# Tuning a nanobody against a C-type lectin domain

The target is a C-type lectin domain-containing protein from Trichostrongylus colubriformis.

Target sequence: MYEVYNKAMSWKQAKEFCKSKGSMLAMIKSDLQNSDIHDIATEVLGPNKRHLLWNGLQRTGSSWTWIDGSPATYTKWISDQPDNWRGDEDCVHMYVATNVEPPHRDRHWNDIACNRTDVYVVCQRYPG

Starting nanobody, numbered sequentially rather than by an antibody scheme: EVQLVESGGGLVQAGGSLRLSCVASGIGASVDFMAWYRQPPGNERDWVATILGGVTTYADSVKGRFTVSRDNAKNTLYLQMNSLEPEDTATYYCWDIMDEIWGQGTLVTVSS

This is the structural model for those sequences.
């Protein structure tokens, strides 16, 4: 179960925000999950404007790891991303850009600095 | 604060079984969102398994041989390890995902 908030913050703040709700920063492990999150985000944030939305994927050493410890097997990178391997912790966002040109970035992921604060948050709850 | 204590490690022959325990204690302790990792000698920690509420997932290398379970009344997480092989030799750690706390580890040695 996913909940998108109309609040922008850093990746670390997003992780803590979701924890404060008894949730986790969302992990996206399938096309279905990616589409569901994108659709909810469009409903909450509005179409016709580009938004960035954090996901729970982070670079750990030379690999990408979800916040639950599992390795990334499903990904939705834009065009041959990620291209930055400089060893700093890199974080990942989805483009939520319904009806925005150019359309090829919409729904796709990009790596960015974890301290960006113009990125929105989506939390995921698990059944108890 | 939350503390995690693993136990049940030891020496076992290939093909054998062990059950590891991880007891969570402290204010707010739970075993609802937990992972098992292992660190083979001279290597980095490797993800083994995760439990998120009622959903369990496993690394391909242990799938079908290892089972995660929990007893919420005892705040205890378990790792049942069957059909052990020498490559399973490692220090096993439990990890609290929400609080980001590691246990001390318990050594498992699998002899051929």
């Amino acid at each position: 179960m996913y909940e998108v908030y109309n609040k922008a913050m850093s990746w670390k703040q997003a992780k803590e925000f979701c924890k404060s709700k008894g949730s986790m920063l969302a992990m996206i492990k399938s096309d279905l999950q990616n589409s569901d999150i994108h659709d909810i985000a469009t409903e909450v944030l509005g179409p016709n404007k580009r938004h960035l939305l954090w996901n729970g994927l982070q670079r750990t050493g030379s690999s990408w790891t979800w916040i639950d410890g599992s390795p990334a097997t499903y990904t939705k990178w834009i065009s041959d991303q990620p291209d930055n391997w400089r060893g700093d912790e890199d974080c990942v966002h989805m483009y939520v850009a319904t009806n925005v040109e150019p359309p090829h970035r919409d729904r796709h992921w990009n790596d960015i600095a974890c301290n960006r604060t113009d990125v929105y948050v989506v939390c995921q709850r698990y059944p108890g | 604060e939350v503390q995690l204590v693993e136990s049940g490690g030891g020496l076992v022959q290939a093909g054998g079984s062990l059950r590891l325990s991880c007891v969570a204690s402290g204010i707010g302790a739970s075993v609802d969102f937990m992972a098992w990792y292992r660190q083979p000698p001279g290597n980095e920690r490797d993800w083994v398994a995760t439990i998120l509420g009622g959903v369990t997932t496993y690394a391909d290398s242990v799938k079908g041989r290892f089972t995660v379970s929990r007893d919420n009344a005892k705040n205890t997480l378990y790792l049942q390890m069957n059909s052990l092989e020498p490559e399973d030799t490692a220090t096993y750690y439990c990890w609290d995902i929400m609080d980001e706390i590691w246990g001390q580890g318990t050594l498992v040695t699998v002899s051929s």

Every structure and binding outcome here comes from computation rather than laboratory measurement.

## Step 1: Gly54Ala and Thr57Ile

Do Gly54Ala and Thr57Ile, both in CDR2, improve or worsen binding?

Result: They improve predicted binding, and the variant becomes the parent sequence.

Gly54 only grazes target Pro127, while Ala54 also brushes Gly128. Thr57 has no stable contact, whereas Ile57 lightly touches target Lys29, Asp68 and Ser70. Target Lys19 also switches its salt bridge from binder Glu100 to Asp99. This step alone cannot credit either substitution.

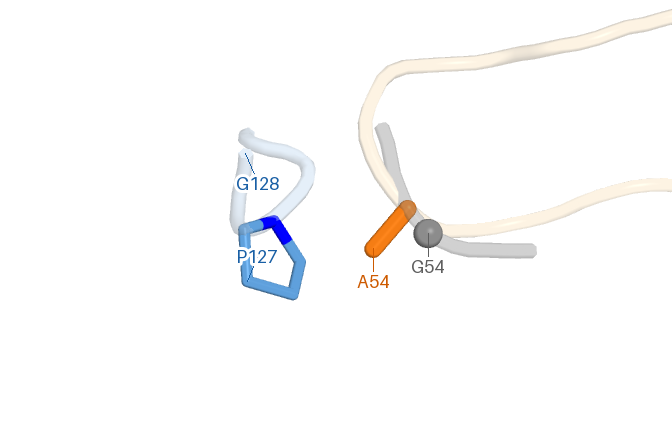
Gly54Ala, with the old side chain in gray, the new one in orange, and target Pro127 and Gly128 in blue. In every panel, a dashed line is a polar contact in that particular model; the text counts only contacts that most of the models share.

## Step 2: Leu52Ile and Ile97Val

How does a variant with Leu52Ile in CDR2 and Ile97Val in CDR3 compare with the parent sequence?

Result: Its predicted affinity falls short, so it is dropped.

Like leucine, Ile52 rests against target Met24, Asp68 and Tyr126. Ile97 packs against target Asp68, but the shorter valine only skims Met24, Ile67 and Asp68. Looser packing may contribute, though either substitution could be responsible.

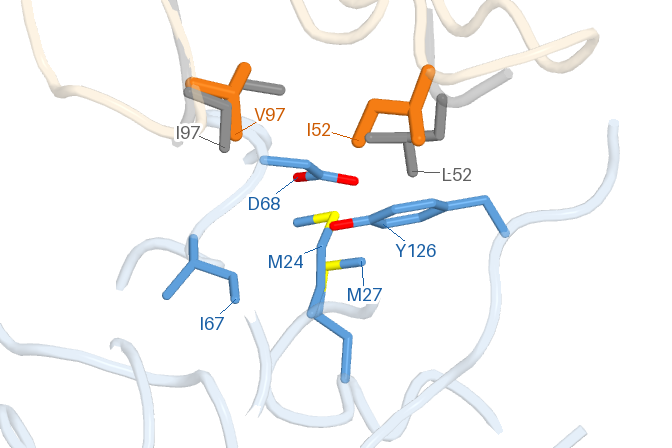
Leu52Ile and Ile97Val with target Met24, Met27, Ile67, Asp68 and Tyr126.

## Step 3: Met98Leu and Glu100Asp

Might Met98Leu and Glu100Asp in CDR3 be expected to weaken binding?

Result: No; binding is predicted to be similar, and the parent sequence stays.

Leu98 keeps methionine's packing against target Lys19 and Met24, and its backbone hydrogen-bonds to Lys19. Asp100, one carbon shorter than glutamate, loses the salt bridge to target Lys15. Either both changes matter little or they offset each other.

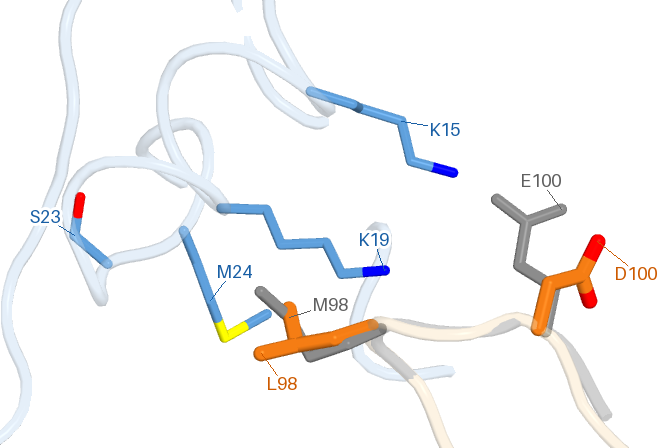
Met98Leu and Glu100Asp with target Lys15, Lys19, Ser23 and Met24.

## Step 4: Thr50Lys and Ile97Lys

Do Thr50Lys in CDR2 and Ile97Lys in CDR3 help or hurt?

Result: They hurt predicted binding badly and are discarded.

Both original residues sit against target Asp68, and Thr50 hydrogen-bonds to its backbone. Lysines might seem natural partners for an aspartate, yet the variant has no reliably modelled binding position. Long, charged side chains may not fit here.

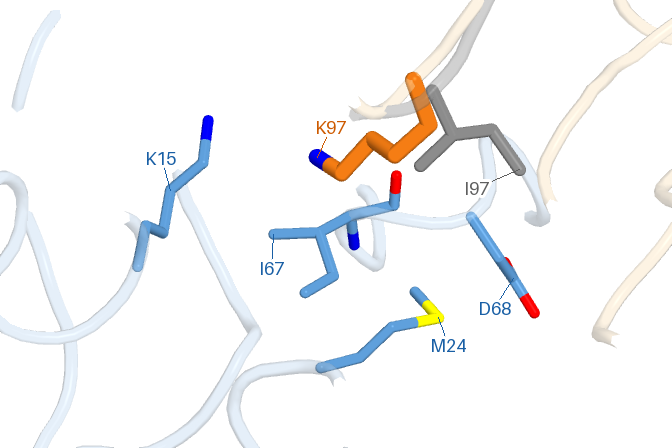
Ile97Lys, laid onto the earlier design's pose, with target Lys15, Met24, Ile67 and Asp68.

## Step 5: Ala35Gly and Ile57Arg

How does pairing Ala35Gly in CDR1 with Ile57Arg in CDR2 affect affinity?

Result: Predicted affinity falls below that of the parent sequence, which stays.

Gly35 gives up alanine's faint contact with target Asp68. Arg57 trades isoleucine's light contacts for packing against target Lys29, a potentially repulsive meeting of positive charges.

Elsewhere, binder Tyr37 gains contacts with target Asp68 and Gly69, while binder Leu52 loses its packing against Asp68 and binder Asp99 loses its salt bridge. With so much shifting, no single cause is established.

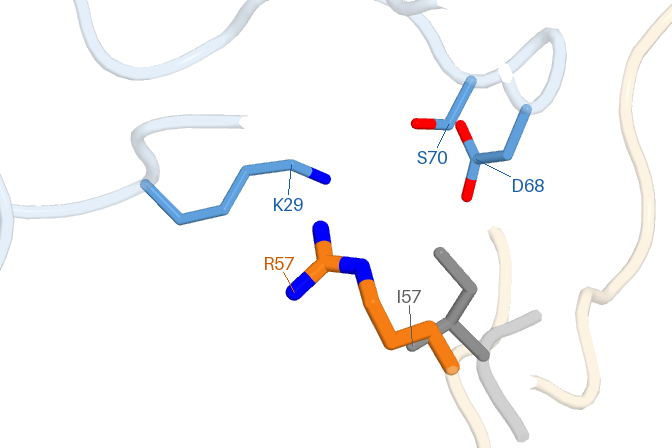
Ile57Arg with target Lys29, Asp68 and Ser70.

## Step 6: Phe33Leu

Might Phe33Leu in CDR1 make the nanobody bind more poorly?

Result: No; computed binding is about the same, and the parent sequence keeps Phe33.

Phenylalanine lies against target Tyr126. Leucine instead meets target Met24, which loses its packing with binder Met98. One hydrophobic contact appears able to stand in for another, so the ring seems dispensable.

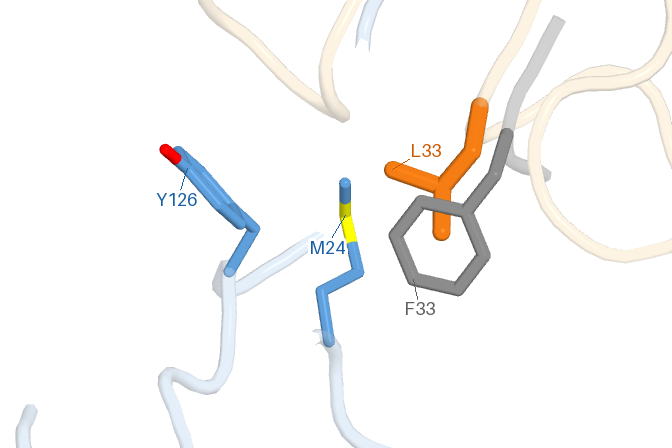
Phe33Leu with target Met24 and Tyr126.

## Step 7: Ile97Arg

Does Ile97Arg in CDR3 improve or worsen binding?

Result: It greatly worsens predicted binding and is dropped.

Isoleucine sits against target Asp68, but with arginine the nanobody cannot be placed with confidence. This substitution comes alone, so it suggests more directly than step 4 that a long, positive side chain is unwelcome at 97, despite the nearby acid.

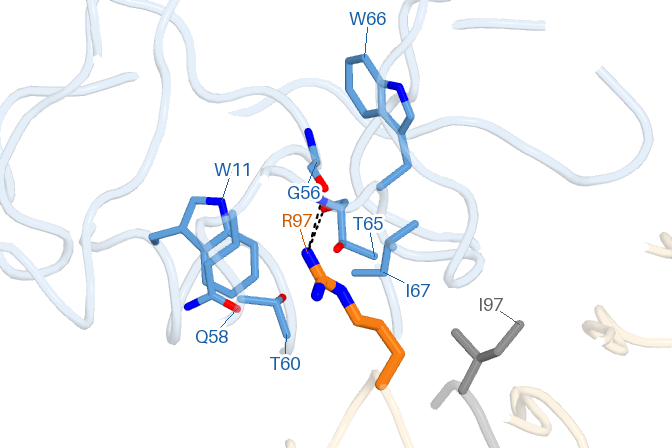
Ile97Arg with target residues including Trp11, Thr65, Trp66 and Ile67.

## Step 8: Gly53Arg

How does Gly53Arg in CDR2 measure up against the parent sequence?

Result: It comes out ahead in predicted affinity and is carried forward.

Glycine scarcely reaches target Pro127 and Gly128. Arginine packs along both, as well as Tyr126, and hydrogen-bonds to the Tyr126 backbone. Its long stem and hydrogen-donating tip probably suit this end of the target chain, which offers both ring surfaces and backbone oxygens.

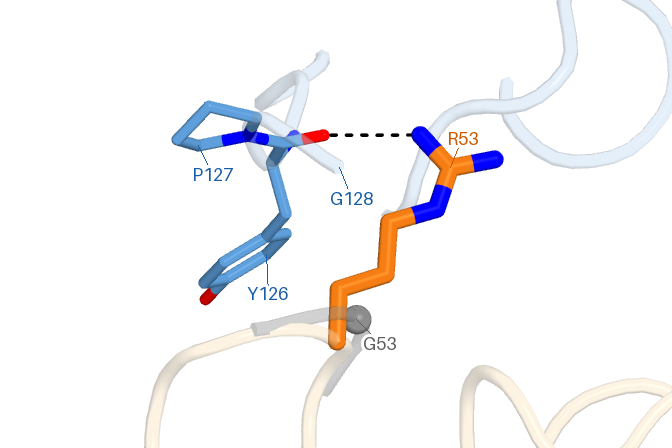
Gly53Arg with target Tyr126, Pro127 and Gly128.

## Step 9: Ala54Gly

Would the CDR2 reversion Ala54Gly be expected to weaken binding?

Result: No; modelled binding is similar, and Ala54 remains.

Removing the methyl group costs only a glancing contact with target Pro127. This hints that Thr57Ile mattered more in step 1, although the arrival of binder Arg53 may have changed what alanine contributes.

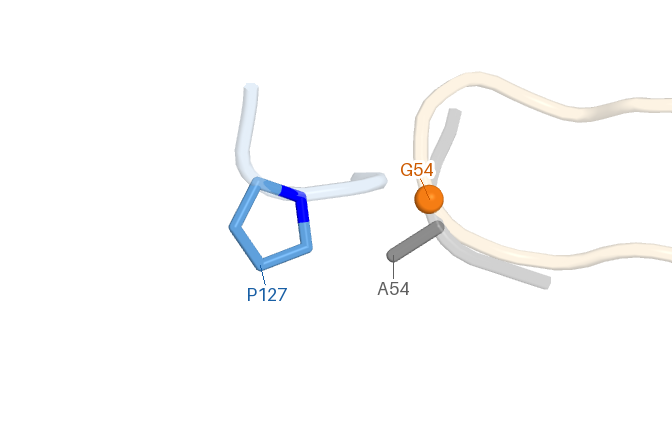
Ala54Gly with target Pro127.

## Step 10: Arg53Leu

Does Arg53Leu in CDR2 strengthen or weaken binding?

Result: It sharply weakens predicted binding, so Arg53 stays.

Leucine loses arginine's hydrogen bond and packing with target Tyr126 and only brushes Pro127 and Gly128. Binder Phe33 also comes away from Tyr126. A new hydrogen bond from binder Tyr37 to the backbone of target Gly69 apparently cannot compensate.

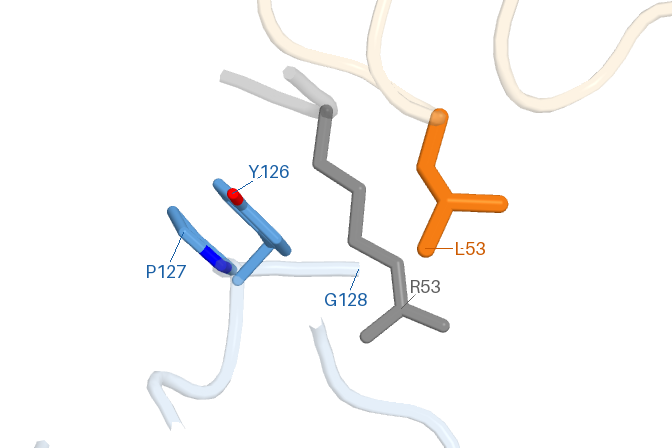
Arg53Leu with target Tyr126, Pro127 and Gly128.

## Step 11: Thr50Tyr

How does Thr50Tyr in CDR2 compare with the parent sequence?

Result: It falls far short in predicted affinity and is discarded.

Threonine tucks against target Asp68 and hydrogen-bonds to its backbone, while tyrosine yields no dependable model of the complex. Both carry a hydroxyl, so the likely problem is fitting a large ring into a small space.

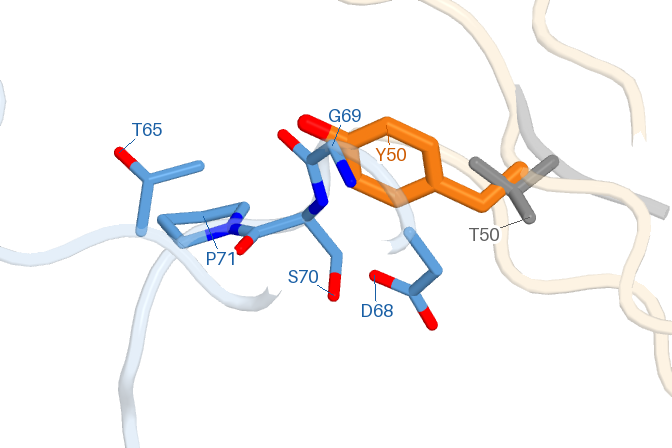
Thr50Tyr, laid onto the earlier design's pose, with target Thr65, Asp68, Gly69, Ser70 and Pro71.

## Step 12: Arg53Phe

Might Arg53Phe in CDR2 lead to poorer binding?

Result: Yes, poorer binding is expected, and the parent sequence is unchanged.

Phenylalanine preserves the packing against target Tyr126, Pro127 and Gly128 but cannot make arginine's hydrogen bond. It costs less than leucine, which loses both, suggesting that packing and hydrogen bonding each contribute.

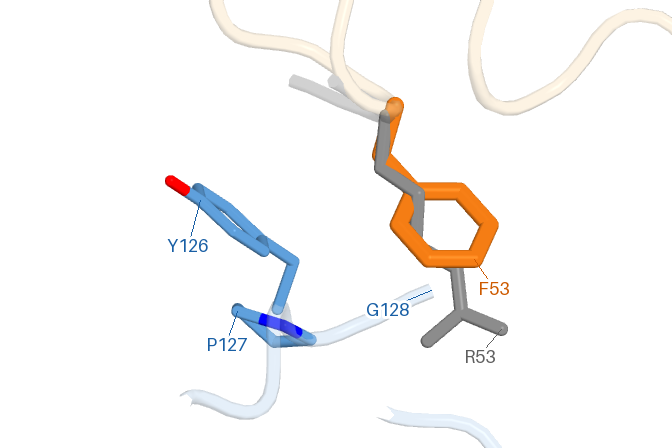
Arg53Phe with target Tyr126, Pro127 and Gly128.

## Step 13: Glu100Leu

Does Glu100Leu in CDR3 help or hurt binding?

Result: It hurts predicted binding severely and is dropped.

Glu100 forms a salt bridge with target Lys15 but also lies near the like-charged Glu16. Leucine removes the charge, and the binding position becomes uncertain. Because aspartate loses that bridge in step 3 with no net penalty, keeping an acidic or polar residue may matter more than the bridge itself.

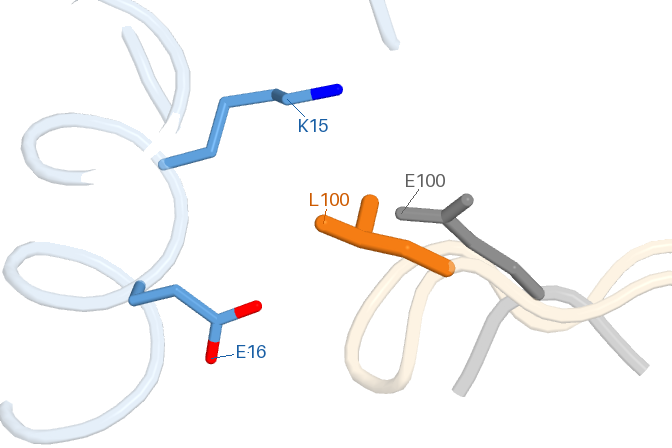
Glu100Leu with target Lys15 and Glu16.

## Step 14: Leu52Ile

How does Leu52Ile on its own fare against the parent sequence?

Result: Its predicted affinity is far lower, so Leu52 stays.

Isoleucine retains target Met24 and Tyr126 but loses Asp68. Binder Arg53 and Met98 lose their hydrogen bonds to target Tyr126 and Lys19, respectively, and Met98 slips off Met24. Branching closer to the backbone may shift CDR2 and disturb the wider fit. The penalty exceeds that in step 2, perhaps because there is now an Arg53 bond to lose.

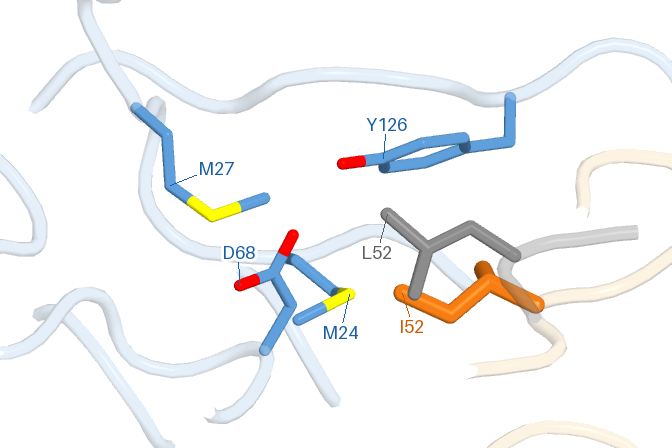
Leu52Ile with target Met24, Met27, Asp68 and Tyr126.

## Step 15: Leu52Pro

Should we expect weaker binding from Leu52Pro in CDR2?

Result: Yes, much weaker binding is predicted, and the substitution is discarded.

Leucine spans target Met24, Asp68 and Tyr126, while the proline variant finds no convincing placement. Proline has less reach and constrains the backbone, so it may both remove packing and distort the loop.

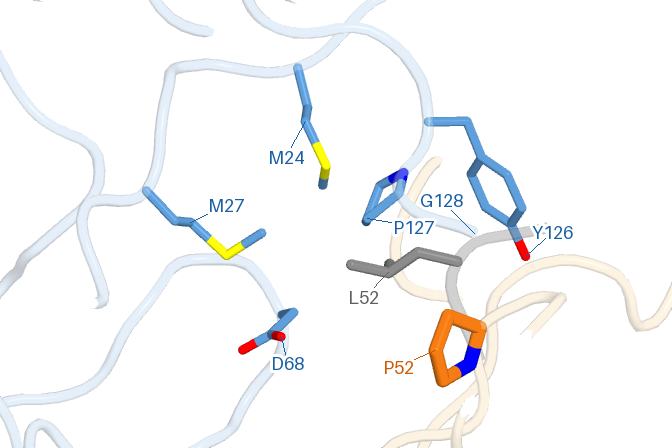
Leu52Pro with target residues including Met24, Asp68 and Tyr126.

## Step 16: Leu52Val and Ile97Val

Do Leu52Val in CDR2 and Ile97Val in CDR3 improve or worsen binding?

Result: They worsen predicted binding by a wide margin, and neither is kept.

Val52 holds target Met24 and Tyr126 but loses Asp68, while Val97 exchanges firm contact with Asp68 for light touches there and on target Met24 and Ile67. Binder Phe33 and Met98 lose packing, and Arg53 loses its hydrogen bond. Shortening both side chains probably leaves this region underfilled.

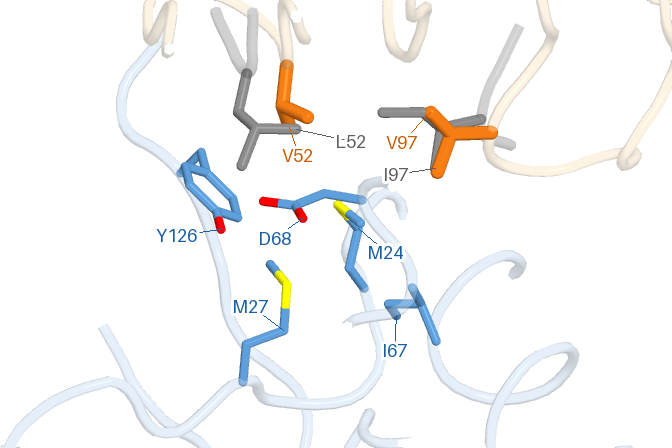
Leu52Val and Ile97Val with target Met24, Met27, Ile67, Asp68 and Tyr126.

## Step 17: Ile97Leu

How does Ile97Leu in CDR3 compare with the parent sequence?

Result: It does better in predicted affinity and is carried forward.

Where isoleucine packs only against target Asp68, leucine also covers Met24 and Ile67, and its backbone hydrogen-bonds to target Lys19. Branching farther from the backbone seems to suit this largely hydrophobic patch.

Binder Trp47 and Ala54 gain hydrogen bonds to the backbones of target Asp68 and Pro127, respectively, and binder Ile57 settles against Asp68. In exchange, binder Leu52 and Met98 lose their packing against Met24, and Leu52 also releases Asp68.

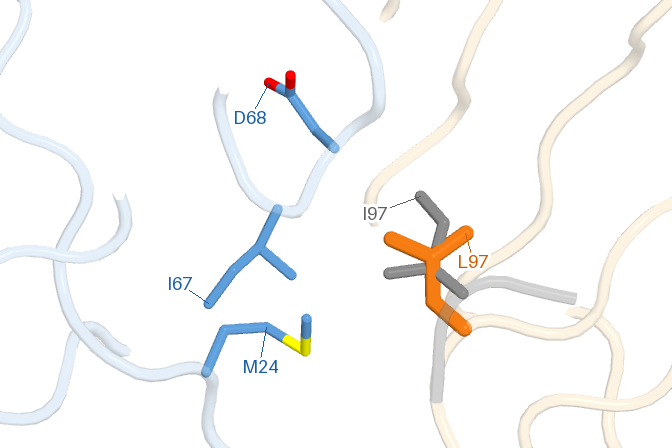
Ile97Leu with target Met24, Ile67 and Asp68.

## The final design: Gly53Arg, Gly54Ala, Thr57Ile and Ile97Leu

The best design combines steps 1, 8 and 17. It is predicted to bind far better than the starting nanobody, with a confidently modelled interface.

Final sequence: EVQLVESGGGLVQAGGSLRLSCVASGIGASVDFMAWYRQPPGNERDWVATILRAVTIYADSVKGRFTVSRDNAKNTLYLQMNSLEPEDTATYYCWDLMDEIWGQGTLVTVSS

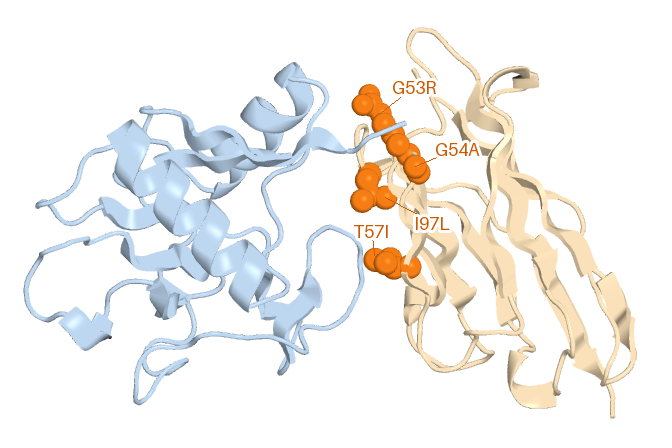
The final complex, with the target in pale blue, the binder in pale orange, and side chains that differ from the start as orange spheres.

## What this target wants from a binder

Around target Met24, Ile67 and Asp68, the predictions favor uncharged binder side chains of precise shape: leucine at 97, compact threonine at 50 and probably isoleucine at 57. Framework Trp47, never varied, covers target Gly69 to Pro71.

Along target Tyr126 to Gly128, they favor arginine at binder position 53, which both packs and hydrogen-bonds, supported by leucine at 52 and a hydrophobic residue at 33. Near target Lys15 and Lys19, they favor an acidic residue at binder position 100 and appear to accept methionine or leucine at 98.

In the binder, the predictions argue against bulk at 50, isoleucine, valine or proline at 52, purely hydrophobic replacements at 53 or 100, and positive charge at 97 and possibly 57.